The target is a bacterial cold shock domain-containing protein.

Target sequence: MSGTNGTNGNHLKGRVKWFNDQKGFGFITRENSPDVFVHHSAIRMEGFRTLREGEEVQFELLESPKGLQAVNVSRPD

Starting minibinder sequence: QNHFLSFREALEEFIEILKRLKKEVDDLTVKELADTLRDNIRDLAEDIDDETADRMIDFFIFANNAIRKNFNSDDKDALRKDLEKAIKKFESQ

Co-folded model of the target and the binder:
């Protein structure tokens, strides 16, 4: 298996498809990739508090037994 | 004042969404099915309160993953089977 660097240091970029501020979840879309679920707890506390439809974000992917989620979601550099 | 679906009602509605998607597997692309699921989750979120939403999160993730796993595949039978597996899992709740 790879075991190389780049897993946490390579932020992915996508756009918020929608985010429900009251319920605390939404989806991020990327070109030629399935949309990724995002929970509000995955938004960086020092970043922005909410996500807006169409907003570009950077994030990482978390694989879990339930499926794929976005984590460490923040504004692009 | 606001009428929210109970958890049982929300799960039943989500199961019906999945059954409809399963019927459309041959008529839509995998991307169109994924987009439809995402949009239905958005709509369902408006009909549930925060507690129910928290309980539904894992179901939303699991269903989205069933479609995601098939994103790069032309095997519609596998997609149909993965959707049926999700439906059966949710019906056992």
């Amino acid at each position: 298996m790879s075991g190389t660097n780049g897993t946490n240091g390579n932020h992915l970029k996508g756009r918020v498809k929608w985010f429900n501020d009251q319920k605390g979840f939404g989806f991020i879309t990327r070109e030629n990739s399935p949309d990724v679920f995002v929970h509000h707890s995955a938004i960086r506390m020092e970043g922005f508090r909410t996500l807006r439809e169409g907003e570009e974000v950077q994030f990482e992917l978390l694989e879990s037994p339930k499926g794929l989620q976005a984590v460490n979601v923040s504004r692009p550099d | 004042q606001n009428h929210f679906l109970s958890f049982r009602e929300a799960l039943e509605e989500f199961i019906e969404i999945l059954k409809r998607l399963k019927k459309e597997v041959d008529d839509l692309t995998v991307k169109e099915l994924a987009d439809t699921l995402r949009d239905n989750i958005r709509d369902l979120a408006e009909d549930i309160d925060d507690e129910t939403a928290d309980r539904m999160i894992d179901f939303f993730i699991f269903a989205n993953n069933a479609i995601r796993k098939n994103f790069n595949s032309d095997d519609k039978d596998a997609l149909r089977k993965d959707l049926e597996k999700a439906i059966k899992k949710f019906e056992s709740q």

Every structure and every effect of a change described here is a computational prediction, not a measurement.

## Candidate 1: D50W + I61E

Both changes fall in the binder's third helix. D50 only grazes target Q22 and K23, while I61 nestles among target F37, K66, G67 and Q69.

The predicted effect is negative. W50 spreads over target Q22, K23, G24 and H40, but E61 keeps only F37. Placing a charge beside an aromatic ring may cost more than the tryptophan adds. The starting design remains the template, the best design so far and the basis for the next changes.

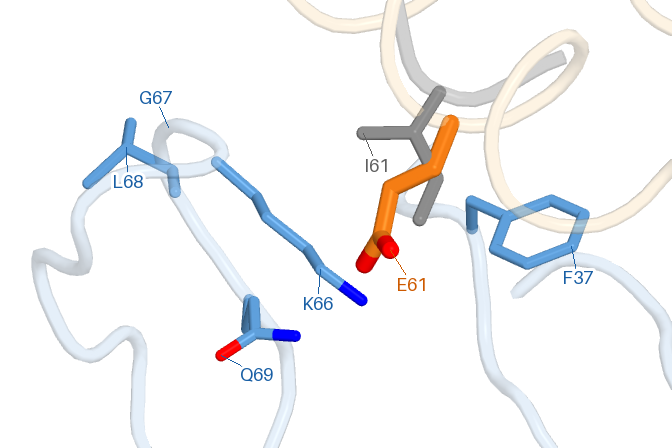
I61E beside target F37 and K66 to Q69, with the old side chain in gray, the new one in orange and target residues in blue. Here and below, any dashes link polar atoms that lie close in one sampled model; only those that persist from model to model count as bonds in the text.

## Candidate 2: R42Q + A53V

Binder R42, in the second helix, lies against target W18 and forms a salt bridge with target E53. Binder A53, in the third, touches target K23.

Predicted affinity decreases sharply. Q42 stays on W18 without the salt bridge, and V53 additionally reaches target F25. Binder A45 loses its backbone hydrogen bond to K23, and binder I41 leaves W18. The branched valine may crowd a spot sized for alanine, though the two changes cannot be separated here.

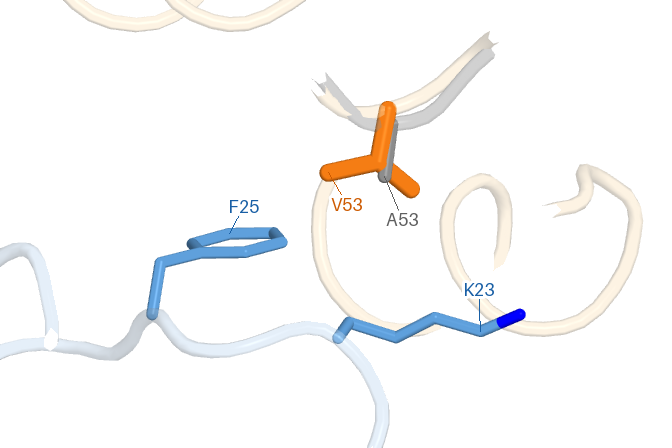
A53V next to target K23 and F25.

## Candidate 3: N64Y + F71Y

Binder N64, in the third helix, touches target F27 and hydrogen bonds to the backbone of target D35. F71, in the following loop, rests on target S33 and P34.

This candidate outperforms the template in silico. Y64 preserves the asparagine's interactions and also lies against D35, while Y71 keeps the same partners. A larger ring may cover this edge of the aromatic surface better, although either change could be responsible. Both enter the template.

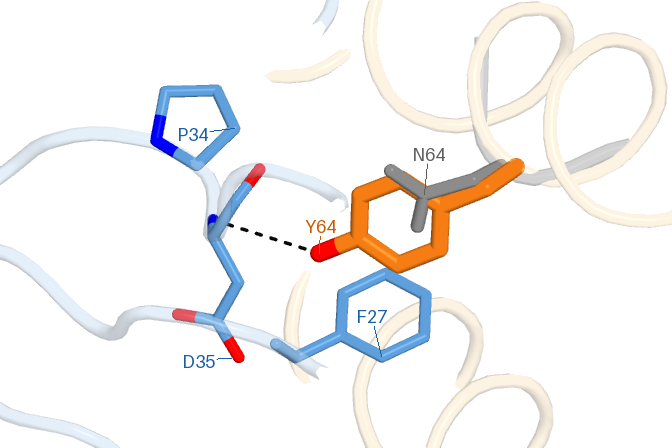
N64Y with target F27, P34 and D35.

## Candidate 4: I61L + K89L

Binder I61 sits between target F37 and the stretch containing K66, G67 and Q69. K89, in the binder's fourth helix, has no lasting contact with the target.

Predicted affinity is about the same. L61 retains F37, K66 and Q69, and L89 remains outside the interface. Leucine matches isoleucine in size and hydrophobicity, which probably makes it an adequate substitute. Neither change is kept.

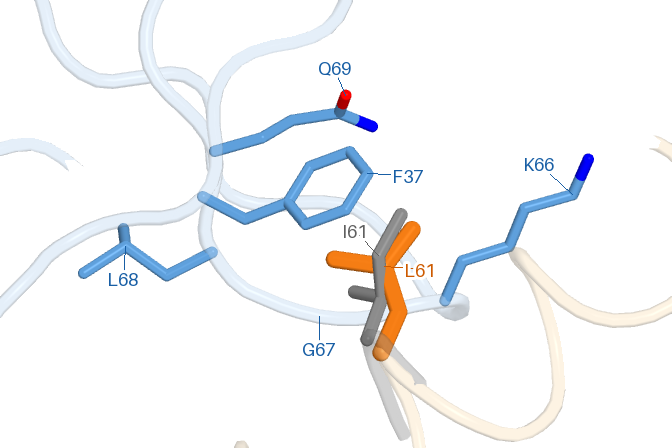
I61L among target F37, K66, G67, L68 and Q69.

## Candidate 5: E46A + I61L

Binder E46, in the second helix, hydrogen bonds to target N20. Its change is paired with the same swap of I61, next to target F37.

The predicted effect is neutral, and the template stands. A46 only brushes target N20 and K23, while L61 touches F37 and Q69. The hydrogen bond appears dispensable, perhaps because water can satisfy these polar groups about equally well.

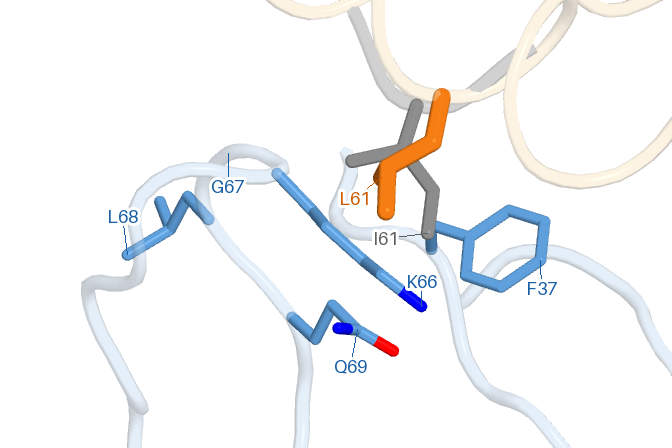
I61L facing target F37 and residues K66 to Q69.

## Candidate 6: D39E + D58Q

Binder D39, in the second helix, has only a glancing contact with target W18. D58, in the third, lies against target K66 and forms a salt bridge with it.

The candidate performs much like the template in silico and is not adopted. E39 skims target K17 and W18, and Q58 has no consistent partner. The lost salt bridge seems to contribute little, as is common for exposed pairs involving a flexible lysine.

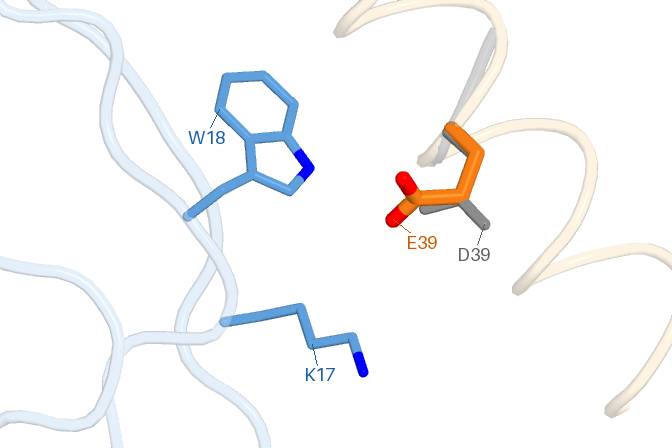
D39E near target K17 and W18.

## Candidate 7: D49S + Y64R

D49, in the loop between the binder's second and third helices, grazes target K23. Binder Y64 covers target F27 and D35 and hydrogen bonds to the latter's backbone.

These changes are predicted to weaken binding. S49 remains marginal. R64 keeps F27 and the hydrogen bond but no longer lies against D35. Asparagine, tyrosine and arginine all make that bond, so any advantage of tyrosine probably comes from the broad, rigid surface of its ring.

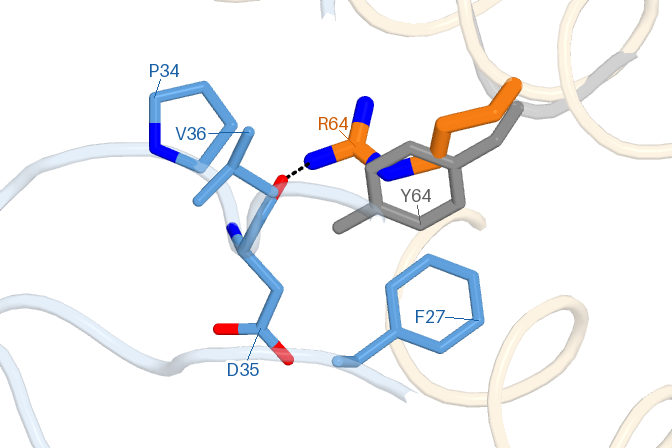
Y64R beside target F27, P34, D35 and V36.

## Candidate 8: D49A + I61N

Binder D49 is again at the fringe of target K23, and I61 supplies nonpolar contact to target F37, K66, G67 and Q69.

The pair is predicted to destabilize the complex. A49 hardly engages K23, although neighboring binder D50 now forms a salt bridge with it. N61 touches F37 and hydrogen bonds to the K66 backbone, but gives up G67 and Q69. The new polar interactions apparently fail to repay the loss of a hydrophobic side chain.

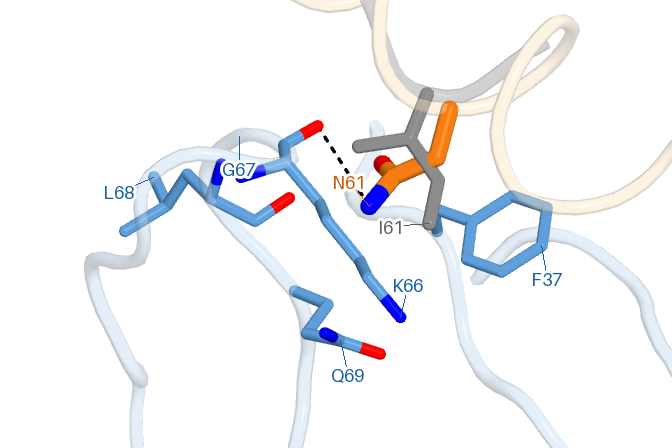
I61N with target F37 and the K66 to Q69 segment.

## Candidate 9: D50S + I61E

Binder D50 lies at the margin of target Q22 and K23, while I61 fills the space between target F37 and the segment around G67.

Predicted affinity decreases. S50 hydrogen bonds to the backbone of Q22, and E61 touches F37 and K66. Binder N65 and R68 also gain hydrogen bonds to the target's backbone. Glutamate at 61 has now fared poorly with two very different residues at 50, which points to it as the likely liability.

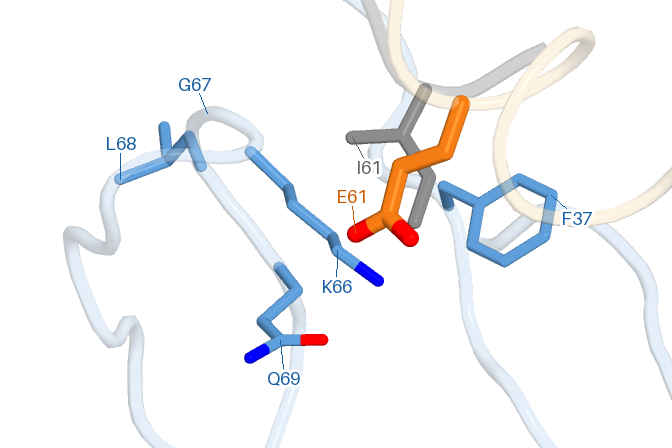
I61E against target F37, with K66, G67, L68 and Q69 nearby.

## Candidate 10: D50L + I61S

The same binder positions change: D50, loosely adjacent to target Q22 and K23, and I61, which adjoins target F37, K66, G67 and Q69.

The candidate underperforms by a wide margin in silico. L50 leans on K23, while S61 touches F37 and hydrogen bonds to the K66 backbone. Serine is both small and polar, so it probably shields the phenylalanine poorly. Leucine at 50 may share the blame.

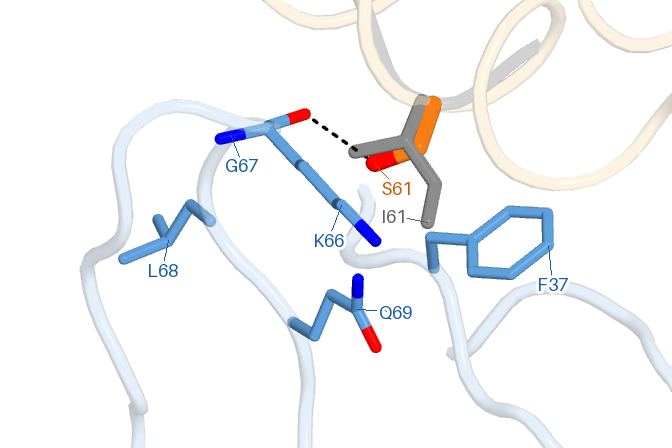
I61S alongside target F37 and K66 to Q69.

## Candidate 11: D35Q + D50E

Binder D35, in the second helix, sits close to the target's own D35, bringing like charges together. Binder D50 makes only faint contact with target Q22 and K23.

Predicted binding is essentially unchanged, so the template stays. Q35 removes the charge pairing without finding a partner, and E50 is as peripheral as the aspartate. The repulsion is probably mild, perhaps offset by binder R38, which forms a salt bridge with target D35.

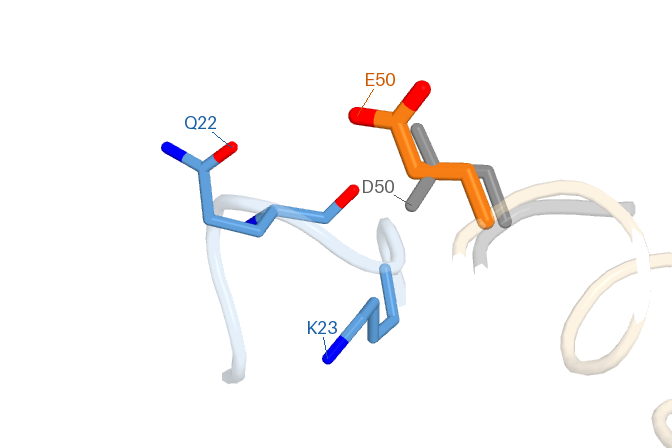
D50E near target Q22 and K23.

## Candidate 12: I61P + Y71W

Binder I61 contacts target F37, K66, G67 and Q69 from the third helix. Y71 lies over target S33 and P34 from the loop beyond it.

The combination is predicted to strengthen binding. P61 touches only F37, but its neighbors do more: binder I57 gains target H39, binder F60 gains F37, and the backbone of binder F62 hydrogen bonds to that of target K66. W71 keeps S33 and P34.

Proline often disrupts helices, yet here its compact nonpolar ring may let the helix settle closer. Tryptophan may also offer P34 a broader face. Their contributions are not separated, and both join the template.

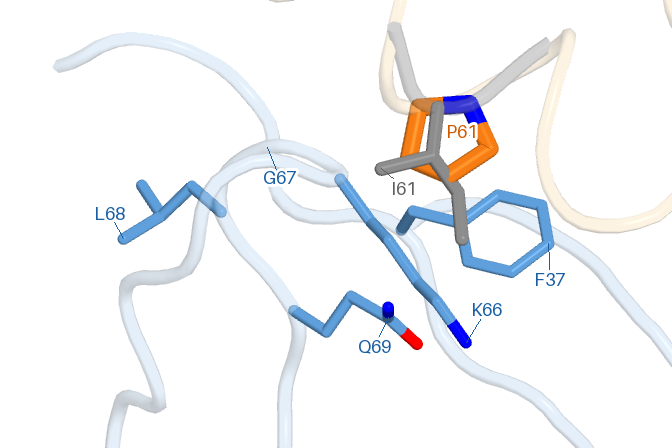
I61P with target F37, K66, G67, L68 and Q69.

## Candidate 13: E46P + P61G

Binder E46 hydrogen bonds to target N20, and P61 rests against target F37.

The predicted effect is strongly negative. P46 has no stable contact, and G61 leaves F37 and only skirts target K66. Binder R38 and A45 lose their backbone hydrogen bonds with target W18 and K23. Since alanine was tolerated at 46, proline may act by distorting the second helix. Glycine, meanwhile, offers no side chain to cover F37.

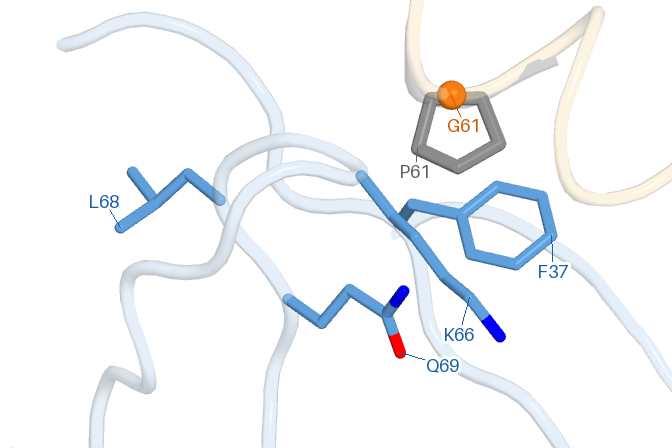
P61G near target F37, K66, L68 and Q69.

## Candidate 14: P61M + W71Y

Binder P61 touches target F37, and W71 covers target S33 and P34.

This candidate underperforms in silico. M61 reaches F37, K66 and Q69, whereas Y71 holds only P34. The contacts that binder I57, F60 and F62 gained in candidate 12 disappear. A longer side chain at 61 may hold the helix away despite touching more residues itself, though the smaller ring at 71 could also account for the decline.

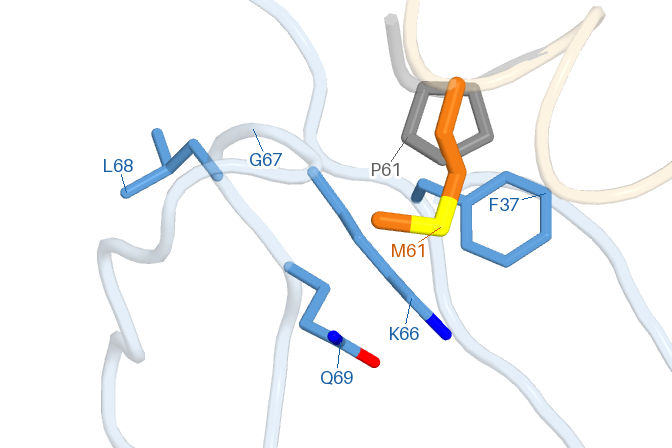
P61M among target F37 and residues K66 to Q69.

## Candidate 15: A45G + P61E

Binder A45, late in the second helix, touches target F25 and makes a backbone hydrogen bond with target K23. P61 sits on target F37.

Predicted affinity falls steeply. G45 keeps the hydrogen bond but loses F25, and E61 stays by F37. Binder R38 loses its bond with target W18, I41 loses contact with it, and R42 loses its salt bridge to target E53. Glycine may loosen the second helix, compounding the apparent cost of a charge at 61.

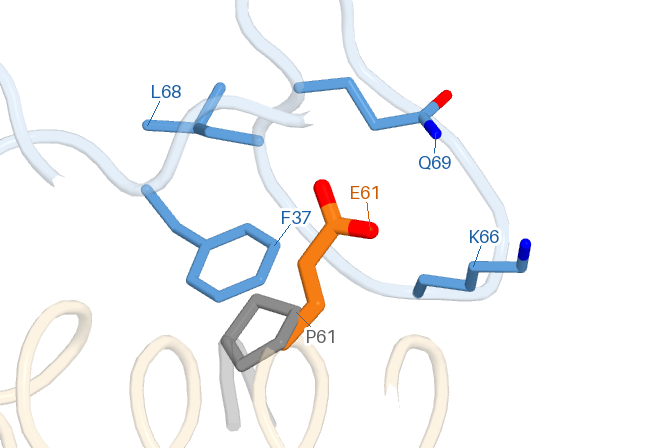
P61E beside target F37, K66, L68 and Q69.

## Candidate 16: R42I + I57T

Binder R42 lies along target W18 and pairs with target E53. I57, in the third helix, meets target F25, F37 and H39.

The changes are predicted to destabilize the complex considerably. I42 still touches W18 but cannot form the salt bridge, and binder R38 and I41 both come away from W18. T57 keeps the isoleucine's partners. A branched residue at 42 may disturb the arrangement around W18, while threonine brings a hydroxyl and less nonpolar surface to an aromatic cluster.

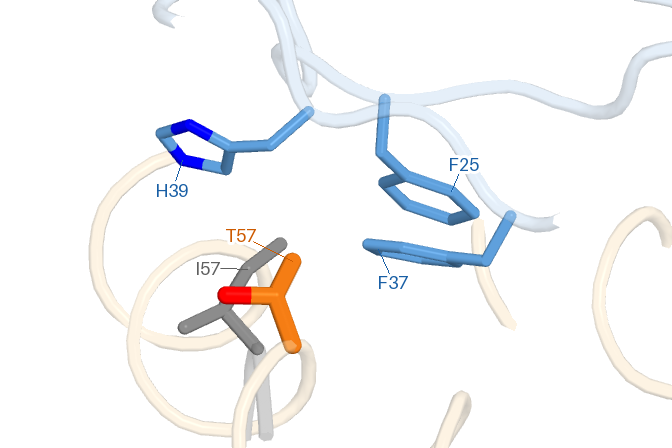
I57T facing target F25, F37 and H39.

## Candidate 17: R42Q + F60Y

Binder R42 again gives up its place between target W18 and E53. F60, in the third helix, contacts target F25 and F37.

There is no appreciable change in predicted affinity, and neither substitution is retained. Q42 keeps W18 without the salt bridge, and Y60 keeps both phenylalanines. Unless tyrosine is compensating, the salt bridge is not essential. That makes A53V the likelier cause of the large drop in candidate 2.

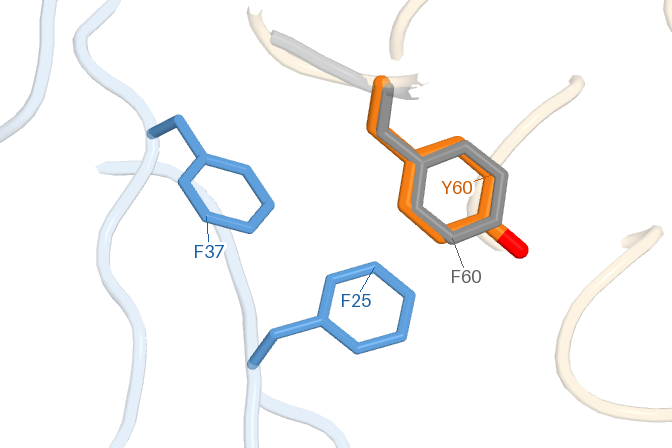
F60Y against target F25 and F37.

## Candidate 18: D39Y + E46P

Both changes lie in the binder's second helix, where D39 is just within reach of target W18 and E46 hydrogen bonds to target N20.

The pair is predicted to weaken binding greatly. Y39 finds no regular partner, and P46 only grazes target N20 and K23. Binder R38 again loses its backbone hydrogen bond with W18. Both candidates containing P46 fare very poorly, consistent with proline straining this helix, although it is never tested alone.

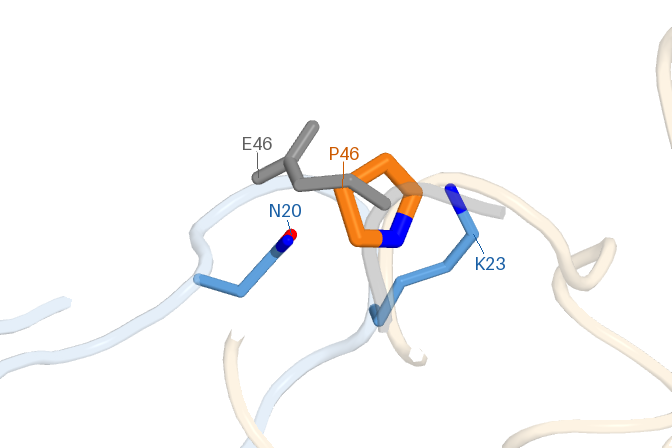
E46P near target N20 and K23.

## Candidate 19: I57E + N65A

In the binder's third helix, I57 contacts target F25, F37 and H39, and N65 lies against target G67.

The predicted effect is negative. E57 hydrogen bonds to H39 but abandons both phenylalanines, and A65 scarcely reaches G67. Binder I41 also loses target F25. As with threonine at 57, the likely problem is poorer nonpolar coverage of the rings, though the change at 65 may contribute.

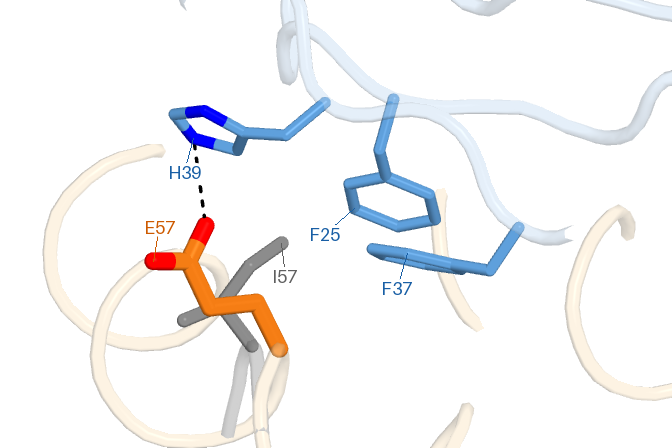
I57E with target F25, F37 and H39.

## The resulting design

Candidate 12 is the best design overall. It carries I61P + N64Y + F71W relative to the start, which it far outperforms in silico, and its interface is predicted with confidence.

Final sequence: QNHFLSFREALEEFIEILKRLKKEVDDLTVKELADTLRDNIRDLAEDIDDETADRMIDFFPFAYNAIRKNWNSDDKDALRKDLEKAIKKFESQ

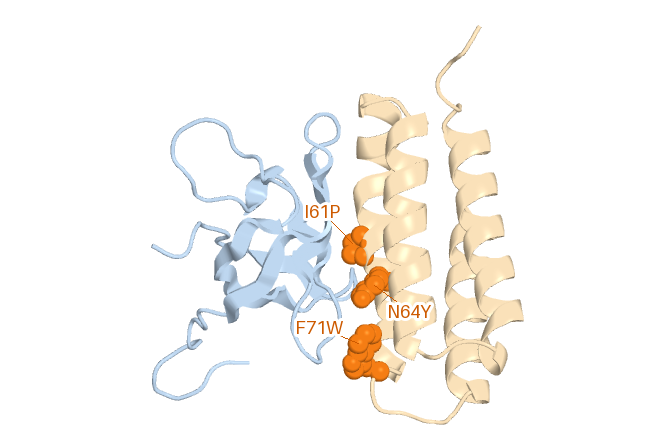
The final complex, with the target in pale blue, the binder in pale orange and side chains that differ from the start as orange spheres.

## What this target wants from a binder

The predictions favor nonpolar coverage of the target's exposed aromatic strand residues, W18, F25, F27 and F37. Binder R38 and I41 cover W18 and F27, though neither is varied here. Small alanines at binder positions 45 and 53 suit the region around target K23 and F25. The F25 and F37 surface is best served by a hydrophobic residue at 57, an aromatic one at 60 and a compact nonpolar one at 61.

At the edge, the modelled complexes favor tyrosine at binder position 64, against target F27 and D35, and tryptophan at 71, over target S33 and P34. Proline at 61 and tryptophan at 71 are supported only as a pair. The polar links from binder R42, E46 and D58 appear replaceable.

The predictions disfavor polar or charged residues at binder positions 57 and 61, even when they add hydrogen bonds. Glycine at 45 or 61, proline at 46, branched residues at 42 or 53, and arginine at 64 also look best avoided, with the caution that each is tested only alongside another change.